The starting design is a 94-residue helical minibinder directed against a DNA-binding helix-turn-helix (HTH) domain-containing protein from Vibrio. It meets the target through its first and third helices. All structures and outcomes described here are computational predictions, and none has been measured.

Target sequence: MIIKTEKIEVTTLHEAMIFFRGNQSQAAIKLAVNRGTLRKYLSNGGKQLVRVHRDEFSEIASLELING

Starting design: MALVLATIDIIMPLIRLADKTGKISLLYIALKITNTLLEYLKREREKLKGEKTAFAQEVSDLVEDVEVIKQIIEAKIEEAEAAIAAGLPPPHHQ

On the binder's third helix, Asp61, Glu64 and Asp65 form an acidic cluster facing the target's Gln24, Arg35 and Arg39. Further along, Val68, Ile69 and Ile72 rest against the target's Leu42, Gly22 and the His14/Ile18 pair, respectively, and Lys76 pairs with its Glu15. On the binder's first helix, Asp9 and Met12 meet the target's Arg21, while Asp19 lies near the like-charged Glu15. Each trial mutates the best design so far, called the incumbent, and is compared with it.

## Trial 1: D65E

D65E lengthens an acidic side chain on the binder's third helix. Asp65 lies against the target's Gly22, Asn23 and Gln24, hydrogen bonds to the backbone and side chain of Gln24, and forms a salt bridge with Arg35. Our model estimates that the mutation greatly diminishes binding, and it finds no reliable arrangement for the complex. Since the charge is conserved, the likely problem is reach: an extra methylene could push the carboxylate past its partners.

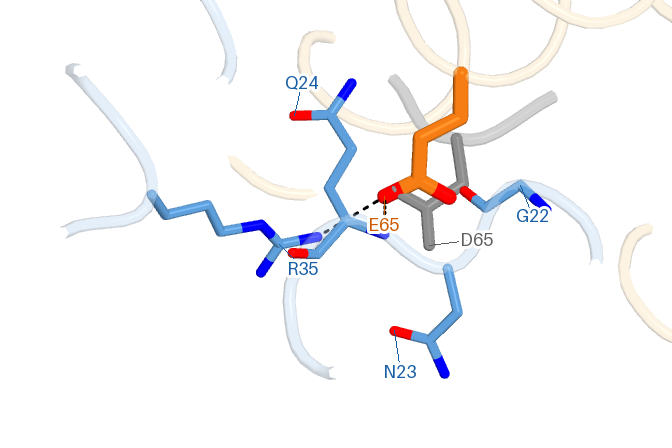
D65E beside the target's Gly22, Asn23, Gln24 and Arg35, with the old side chain gray, the new one orange and target residues blue. Here and below, any dashes link polar atoms that lie close in one sampled model; some don't hold up in repeat predictions, and the text doesn't count them.

## Trial 2: E64W

E64W places a bulky aromatic at the neighboring position. Glu64 forms salt bridges with the target's Arg35 and Arg39, and its backbone hydrogen bonds to Gln24. The variant's predicted binding falls far below the incumbent's, and its placement is uncertain. Tryptophan probably suits this site poorly because it removes the charge that complements the arginines while demanding more room.

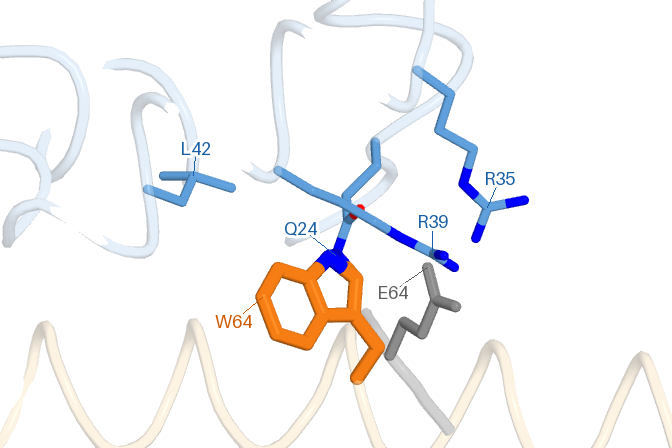
E64W with the target's Gln24, Arg35, Arg39 and Leu42.

## Trial 3: I72T

I72T makes a third-helix residue smaller and more polar. Ile72 packs against the target's His14 and Ile18. In the model, the mutation appears strongly unfavorable to binding, leaving no well-defined complex. Threonine keeps the β-branch but offers less hydrocarbon and adds a hydroxyl, which plausibly weakens a hydrophobic contact.

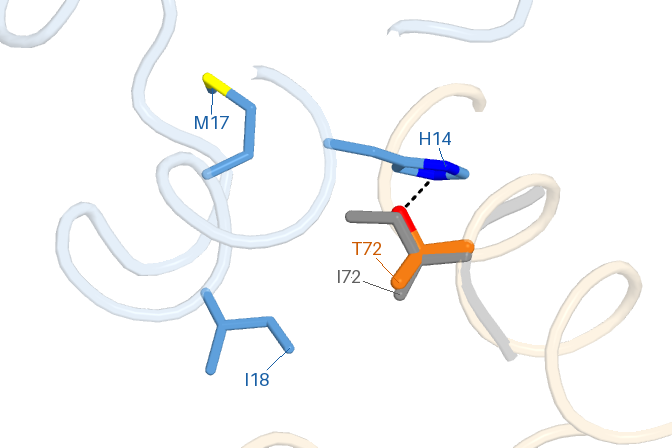
I72T with the target's His14, Met17 and Ile18.

## Trial 4: H93N

H93N alters the binder's C-terminal tail, where His93 only grazes the target's Glu15. The sequence containing it is predicted to bind about as tightly as the incumbent, and it is not retained. Asn93 makes no persistent contact, although the binder's Val68 now touches the target's Met17. This tail position seems to contribute little.

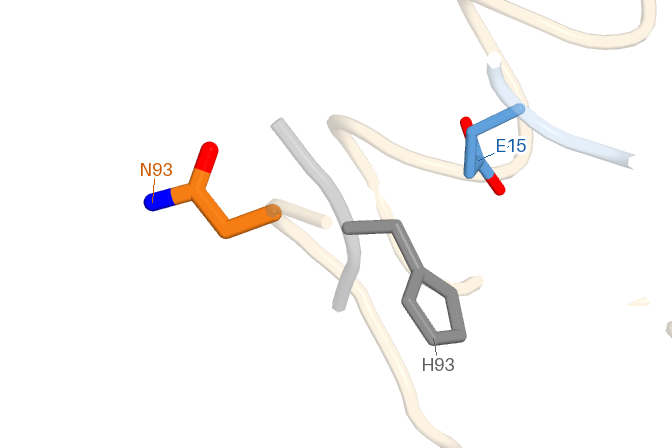
H93N near the target's Glu15.

## Trial 5: D9E, D19V and D61L

D9E, D19V and D61L change three binder aspartates together. Asp9 pairs with the target's Arg21, and Asp19 sits near its Glu15. Asp61 lies against the target's Arg35, engaging it through a salt bridge and a backbone hydrogen bond. Our model estimates a large loss of binding and cannot place the variant with confidence. Valine should relieve repulsion at position 19, whereas the other mutations shift or remove a charge partner of an arginine. Their individual effects cannot be separated.

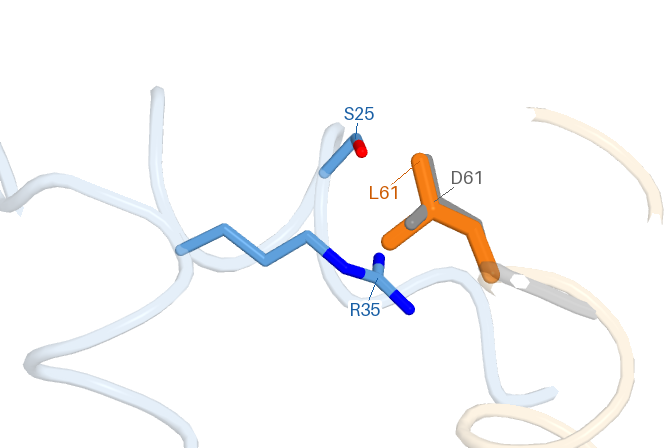
D61L with the target's Ser25 and Arg35, the variant laid onto the earlier design's pose.

## Trial 6: E64D

E64D shortens the binder's Glu64, which pairs with the target's Arg35 and Arg39 and accepts a backbone hydrogen bond from Gln24. The variant's computed binding outperforms the incumbent's, and the mutation is carried forward. Asp64 preserves these interactions, adds a side-chain hydrogen bond to Gln24 and packs against Arg39, while the binder's Asp65 loses touch with the target's Asn23. Taken with the tryptophan result, this suggests that the site prefers a compact acid, whose lower flexibility may also reduce the cost of ordering it.

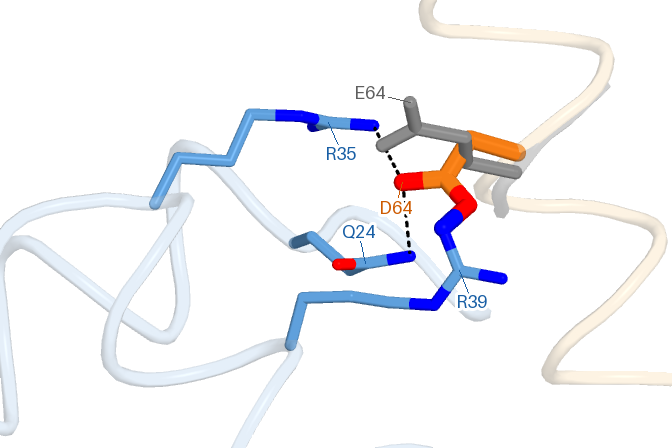
E64D with the target's Gln24, Arg35 and Arg39.

## Trial 7: V68L

V68L enlarges the binder's Val68, which rests on the target's Leu42. Placed in the incumbent, it appears unfavorable to predicted binding and is set aside. Leu68 reaches the target's Met17 and Gln24 as well as Leu42, and the binder's Asp65 regains Asn23. However, the binder's Asp64 loses its salt bridge with Arg35 and its packing against Arg39. In this background, the added hydrophobic contact may come at the expense of the neighboring charged interactions.

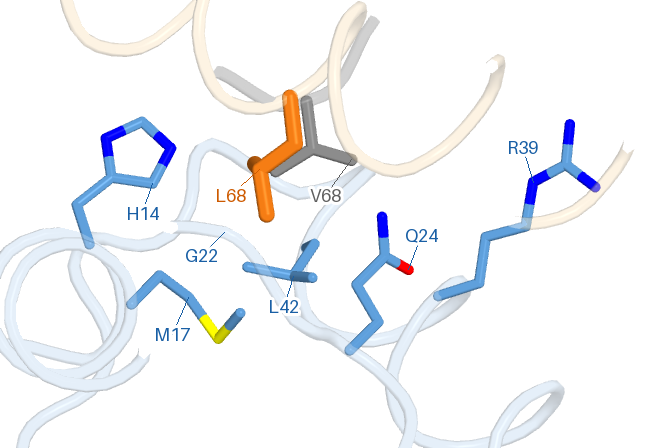
V68L with the target's His14, Met17, Gly22, Gln24, Arg39 and Leu42.

## Trial 8: D61W

D61W replaces the binder's Asp61, which meets the target's Arg35 through packing, a backbone hydrogen bond and a salt bridge. The sequence containing it is expected to bind with essentially unchanged tightness, so the incumbent stands. Trp61 gives up the salt bridge but maintains the other interactions. The charge here seems dispensable, perhaps because the binder's Asp64 and Asp65 already complement Arg35.

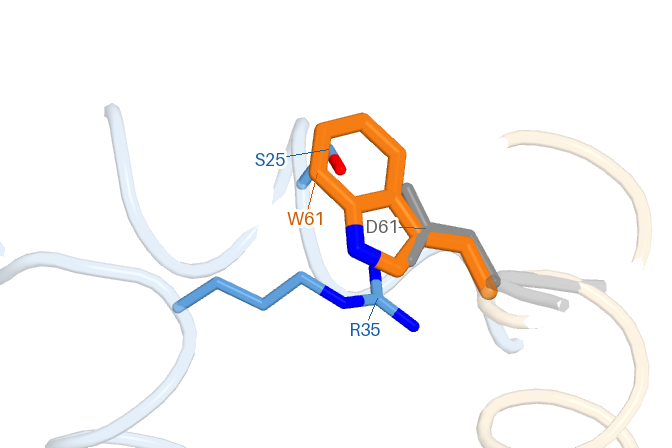
D61W with the target's Ser25 and Arg35.

## Trial 9: M12I

M12I introduces a branched side chain on the binder's first helix, where Met12 contacts the target's Ile18 and Arg21. Our model estimates that the mutation boosts binding, and it joins E64D in the incumbent. Ile12 touches only Arg21, while the binder's Asp65 recovers its contact with the target's Asn23. The contacts do not clearly explain the gain, though a less flexible side chain may help the helices settle against the target.

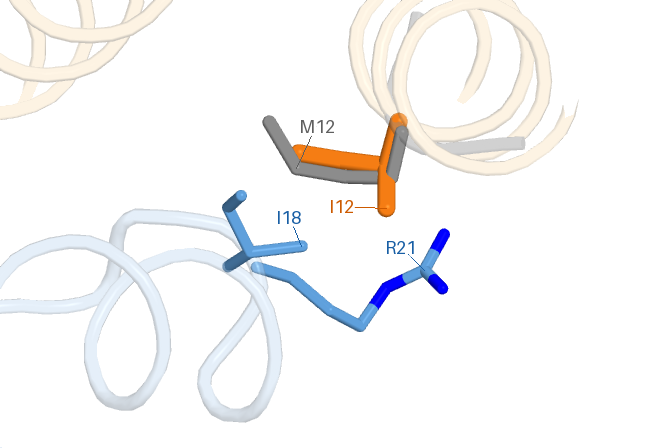
M12I with the target's Ile18 and Arg21.

## Trial 10: D65N

D65N removes the charge from the binder's Asp65 while conserving its size. The aspartate nestles against the target's Gly22 to Gln24, hydrogen bonds to Gln24 and pairs with Arg35. The variant's modelled binding is far weaker than the incumbent's.

Asn65 still touches Gly22 and Asn23 and bonds to the Gln24 backbone, but loses the salt bridge and its other contacts with Gln24. The binder's Asp61 also loses its backbone hydrogen bond and packing with Arg35, while Val68 picks up Gln24. Together with D65E, this implies that position 65 needs both a negative charge and a short reach.

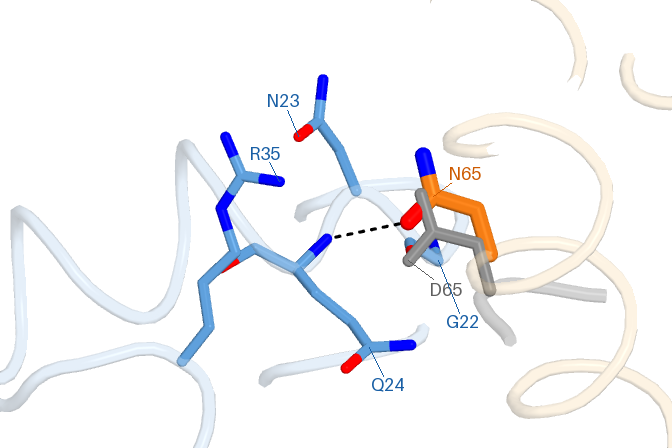
D65N with the target's Gly22, Asn23, Gln24 and Arg35.

## Trial 11: L5Q, D61N and V68L

L5Q, D61N and V68L are introduced together. The binder's Leu5 has no lasting contact with the target, Asp61 packs against, hydrogen bonds to and forms a salt bridge with the target's Arg35, and Val68 rests on its Leu42. The combination appears favorable to predicted binding, and all three mutations enter the incumbent.

Gln5 stays clear of the target, and Asn61 keeps the packing and backbone hydrogen bond without the salt bridge. Leu68 again spans Met17, Gln24 and Leu42, while the binder's Asp65 loses its hydrogen bond to the Gln24 side chain. No single mutation can be credited. V68L alone lowered predicted binding before M12I was present, so either its effect depends on context or its companions outweigh it.

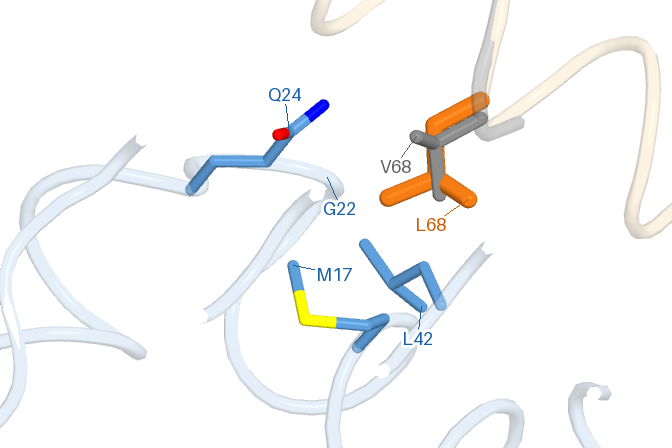
V68L with the target's Met17, Gly22, Gln24 and Leu42.

## Trial 12: I72F

I72F puts an aromatic ring in place of the binder's Ile72, which sits against the target's His14 and Ile18. The sequence containing it is predicted to bind far more loosely, with no dependable binding geometry. Hydrophobicity alone is apparently insufficient. With both threonine and phenylalanine disfavored, the site probably requires something close to the size and shape of isoleucine.

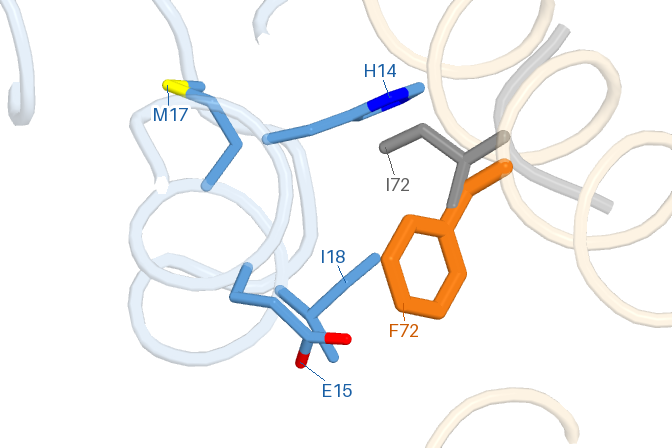
I72F with the target's His14, Glu15, Met17 and Ile18.

## Trial 13: A75V

A75V adds bulk one turn further along the third helix, where Ala75 just brushes the target's His14. Our model estimates no appreciable change in binding, and the mutation is not kept. Val75 does pack against His14, but this peripheral contact may be too small to matter, or may be offset by valine's lower helix propensity.

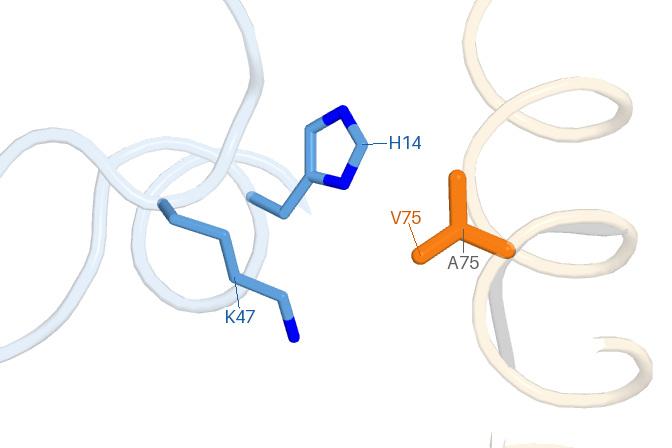
A75V with the target's His14 and Lys47.

## Trial 14: P90G

P90G exchanges a rigid residue for a flexible one in the binder's tail, where Pro90 makes no sustained contact with the target. The variant's predicted binding parallels the incumbent's, which remains in place. Gly90 is likewise unengaged, consistent with a tail that lies largely outside the interface.

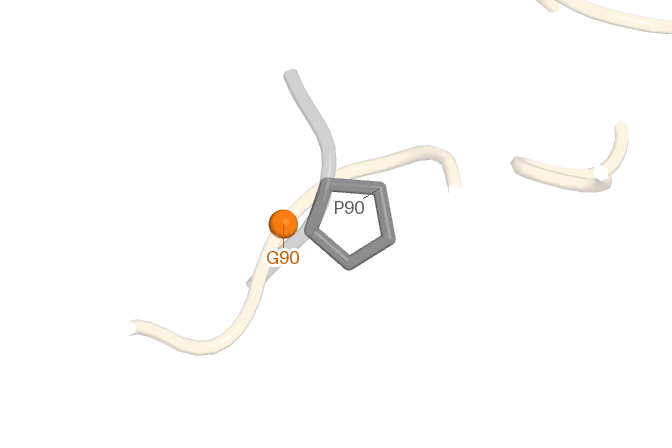
P90G, with no target residue close enough to be drawn.

## Trial 15: I8Y, I72T and Q94H

I8Y, I72T and Q94H span both binding helices and the tail. The binder's Ile8 lightly touches the target's Arg21, Ile72 packs against its His14 and Ile18, and Gln94 has no regular partner. The set appears highly unfavorable to computed binding, and no convincing complex emerges. I72T had a similar effect alone and could account for the loss, so little can be concluded about the other two mutations.

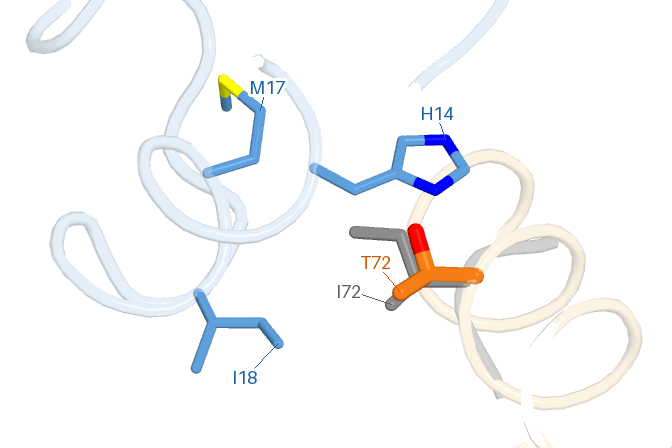
I72T with the target's His14, Met17 and Ile18, the variant laid onto the earlier design's pose.

## Trial 16: N61E, D65N and K76S

N61E, D65N and K76S redistribute charge along the binder's third helix. Asn61 packs against and hydrogen bonds to the target's Arg35, Asp65 joins Arg35 and the Gly22 to Gln24 segment, and Lys76 pairs with the target's Glu15. The sequence containing these mutations is predicted to bind much more weakly and is not adopted.

Glu61 only skims Ser25 and Arg35, Asn65 retains just Gly22 and the Gln24 backbone bond, and Ser76 is disengaged. The binder's Ile12 and Ile15 gain contact with the target's Ile18, and Asp64 regains Arg35, evidently without compensating. D65N is the likeliest cause given its effect alone, though the other mutations may contribute.

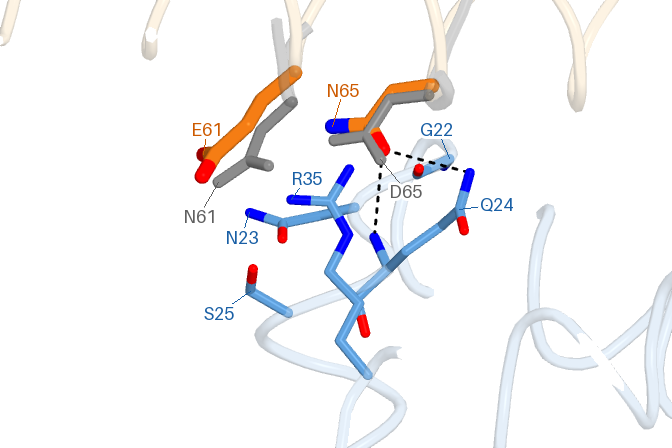
D65N and N61E with the target's Gly22, Asn23, Gln24, Ser25 and Arg35.

## The resulting design

The best design overall is the incumbent from trial 11, carrying L5Q, M12I, D61N, E64D and V68L. Its interface is confidently modelled, and its predicted binding is far stronger than that of the starting design.

Final design: MALVQATIDIIIPLIRLADKTGKISLLYIALKITNTLLEYLKREREKLKGEKTAFAQEVSNLVDDVELIKQIIEAKIEEAEAAIAAGLPPPHHQ

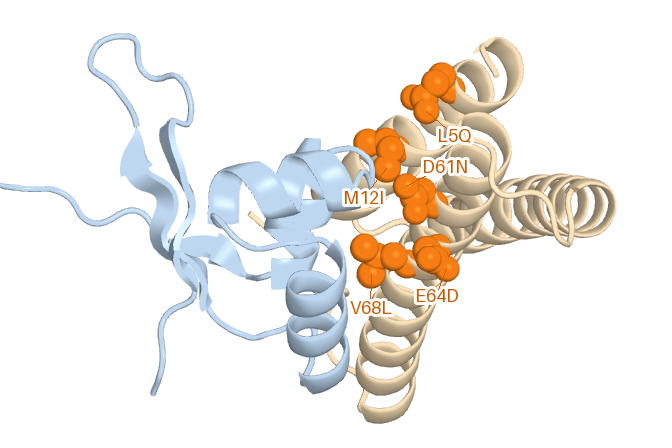
The whole final complex, with the target pale blue, the binder pale orange and side chains that differ from the start as orange spheres.

## What this target wants from a binder

The predictions favor short acids facing the target's Gln24, Arg35 and Arg39. The binder's position 65 is best left as aspartate, since lengthening or neutralizing it is heavily penalized. Position 64 favors aspartate over glutamate and strongly disfavors tryptophan. Position 61 is more permissive and can hold Arg35 through backbone and packing contacts without a charge.

Beside this polar cluster, the predictions favor fitted aliphatic side chains. Isoleucine at the binder's position 72 covers the target's His14 and Ile18, and both a small polar residue and an aromatic are best avoided there. Isoleucine is also preferred to methionine at position 12, against the target's Arg21. Leucine at position 68 reaches the target's Met17, Gln24 and Leu42, but is supported only in combination with other mutations.

The binder's Asp9 and Lys76 keep their salt bridges with the target's Arg21 and Glu15, although neither is tested alone, and the value of relieving repulsion at Asp19 remains open. The changes tried singly at position 75 and in the tail offer no predicted benefit, so the model favors attention to charge and fit at the center of the interface over changes at its rim.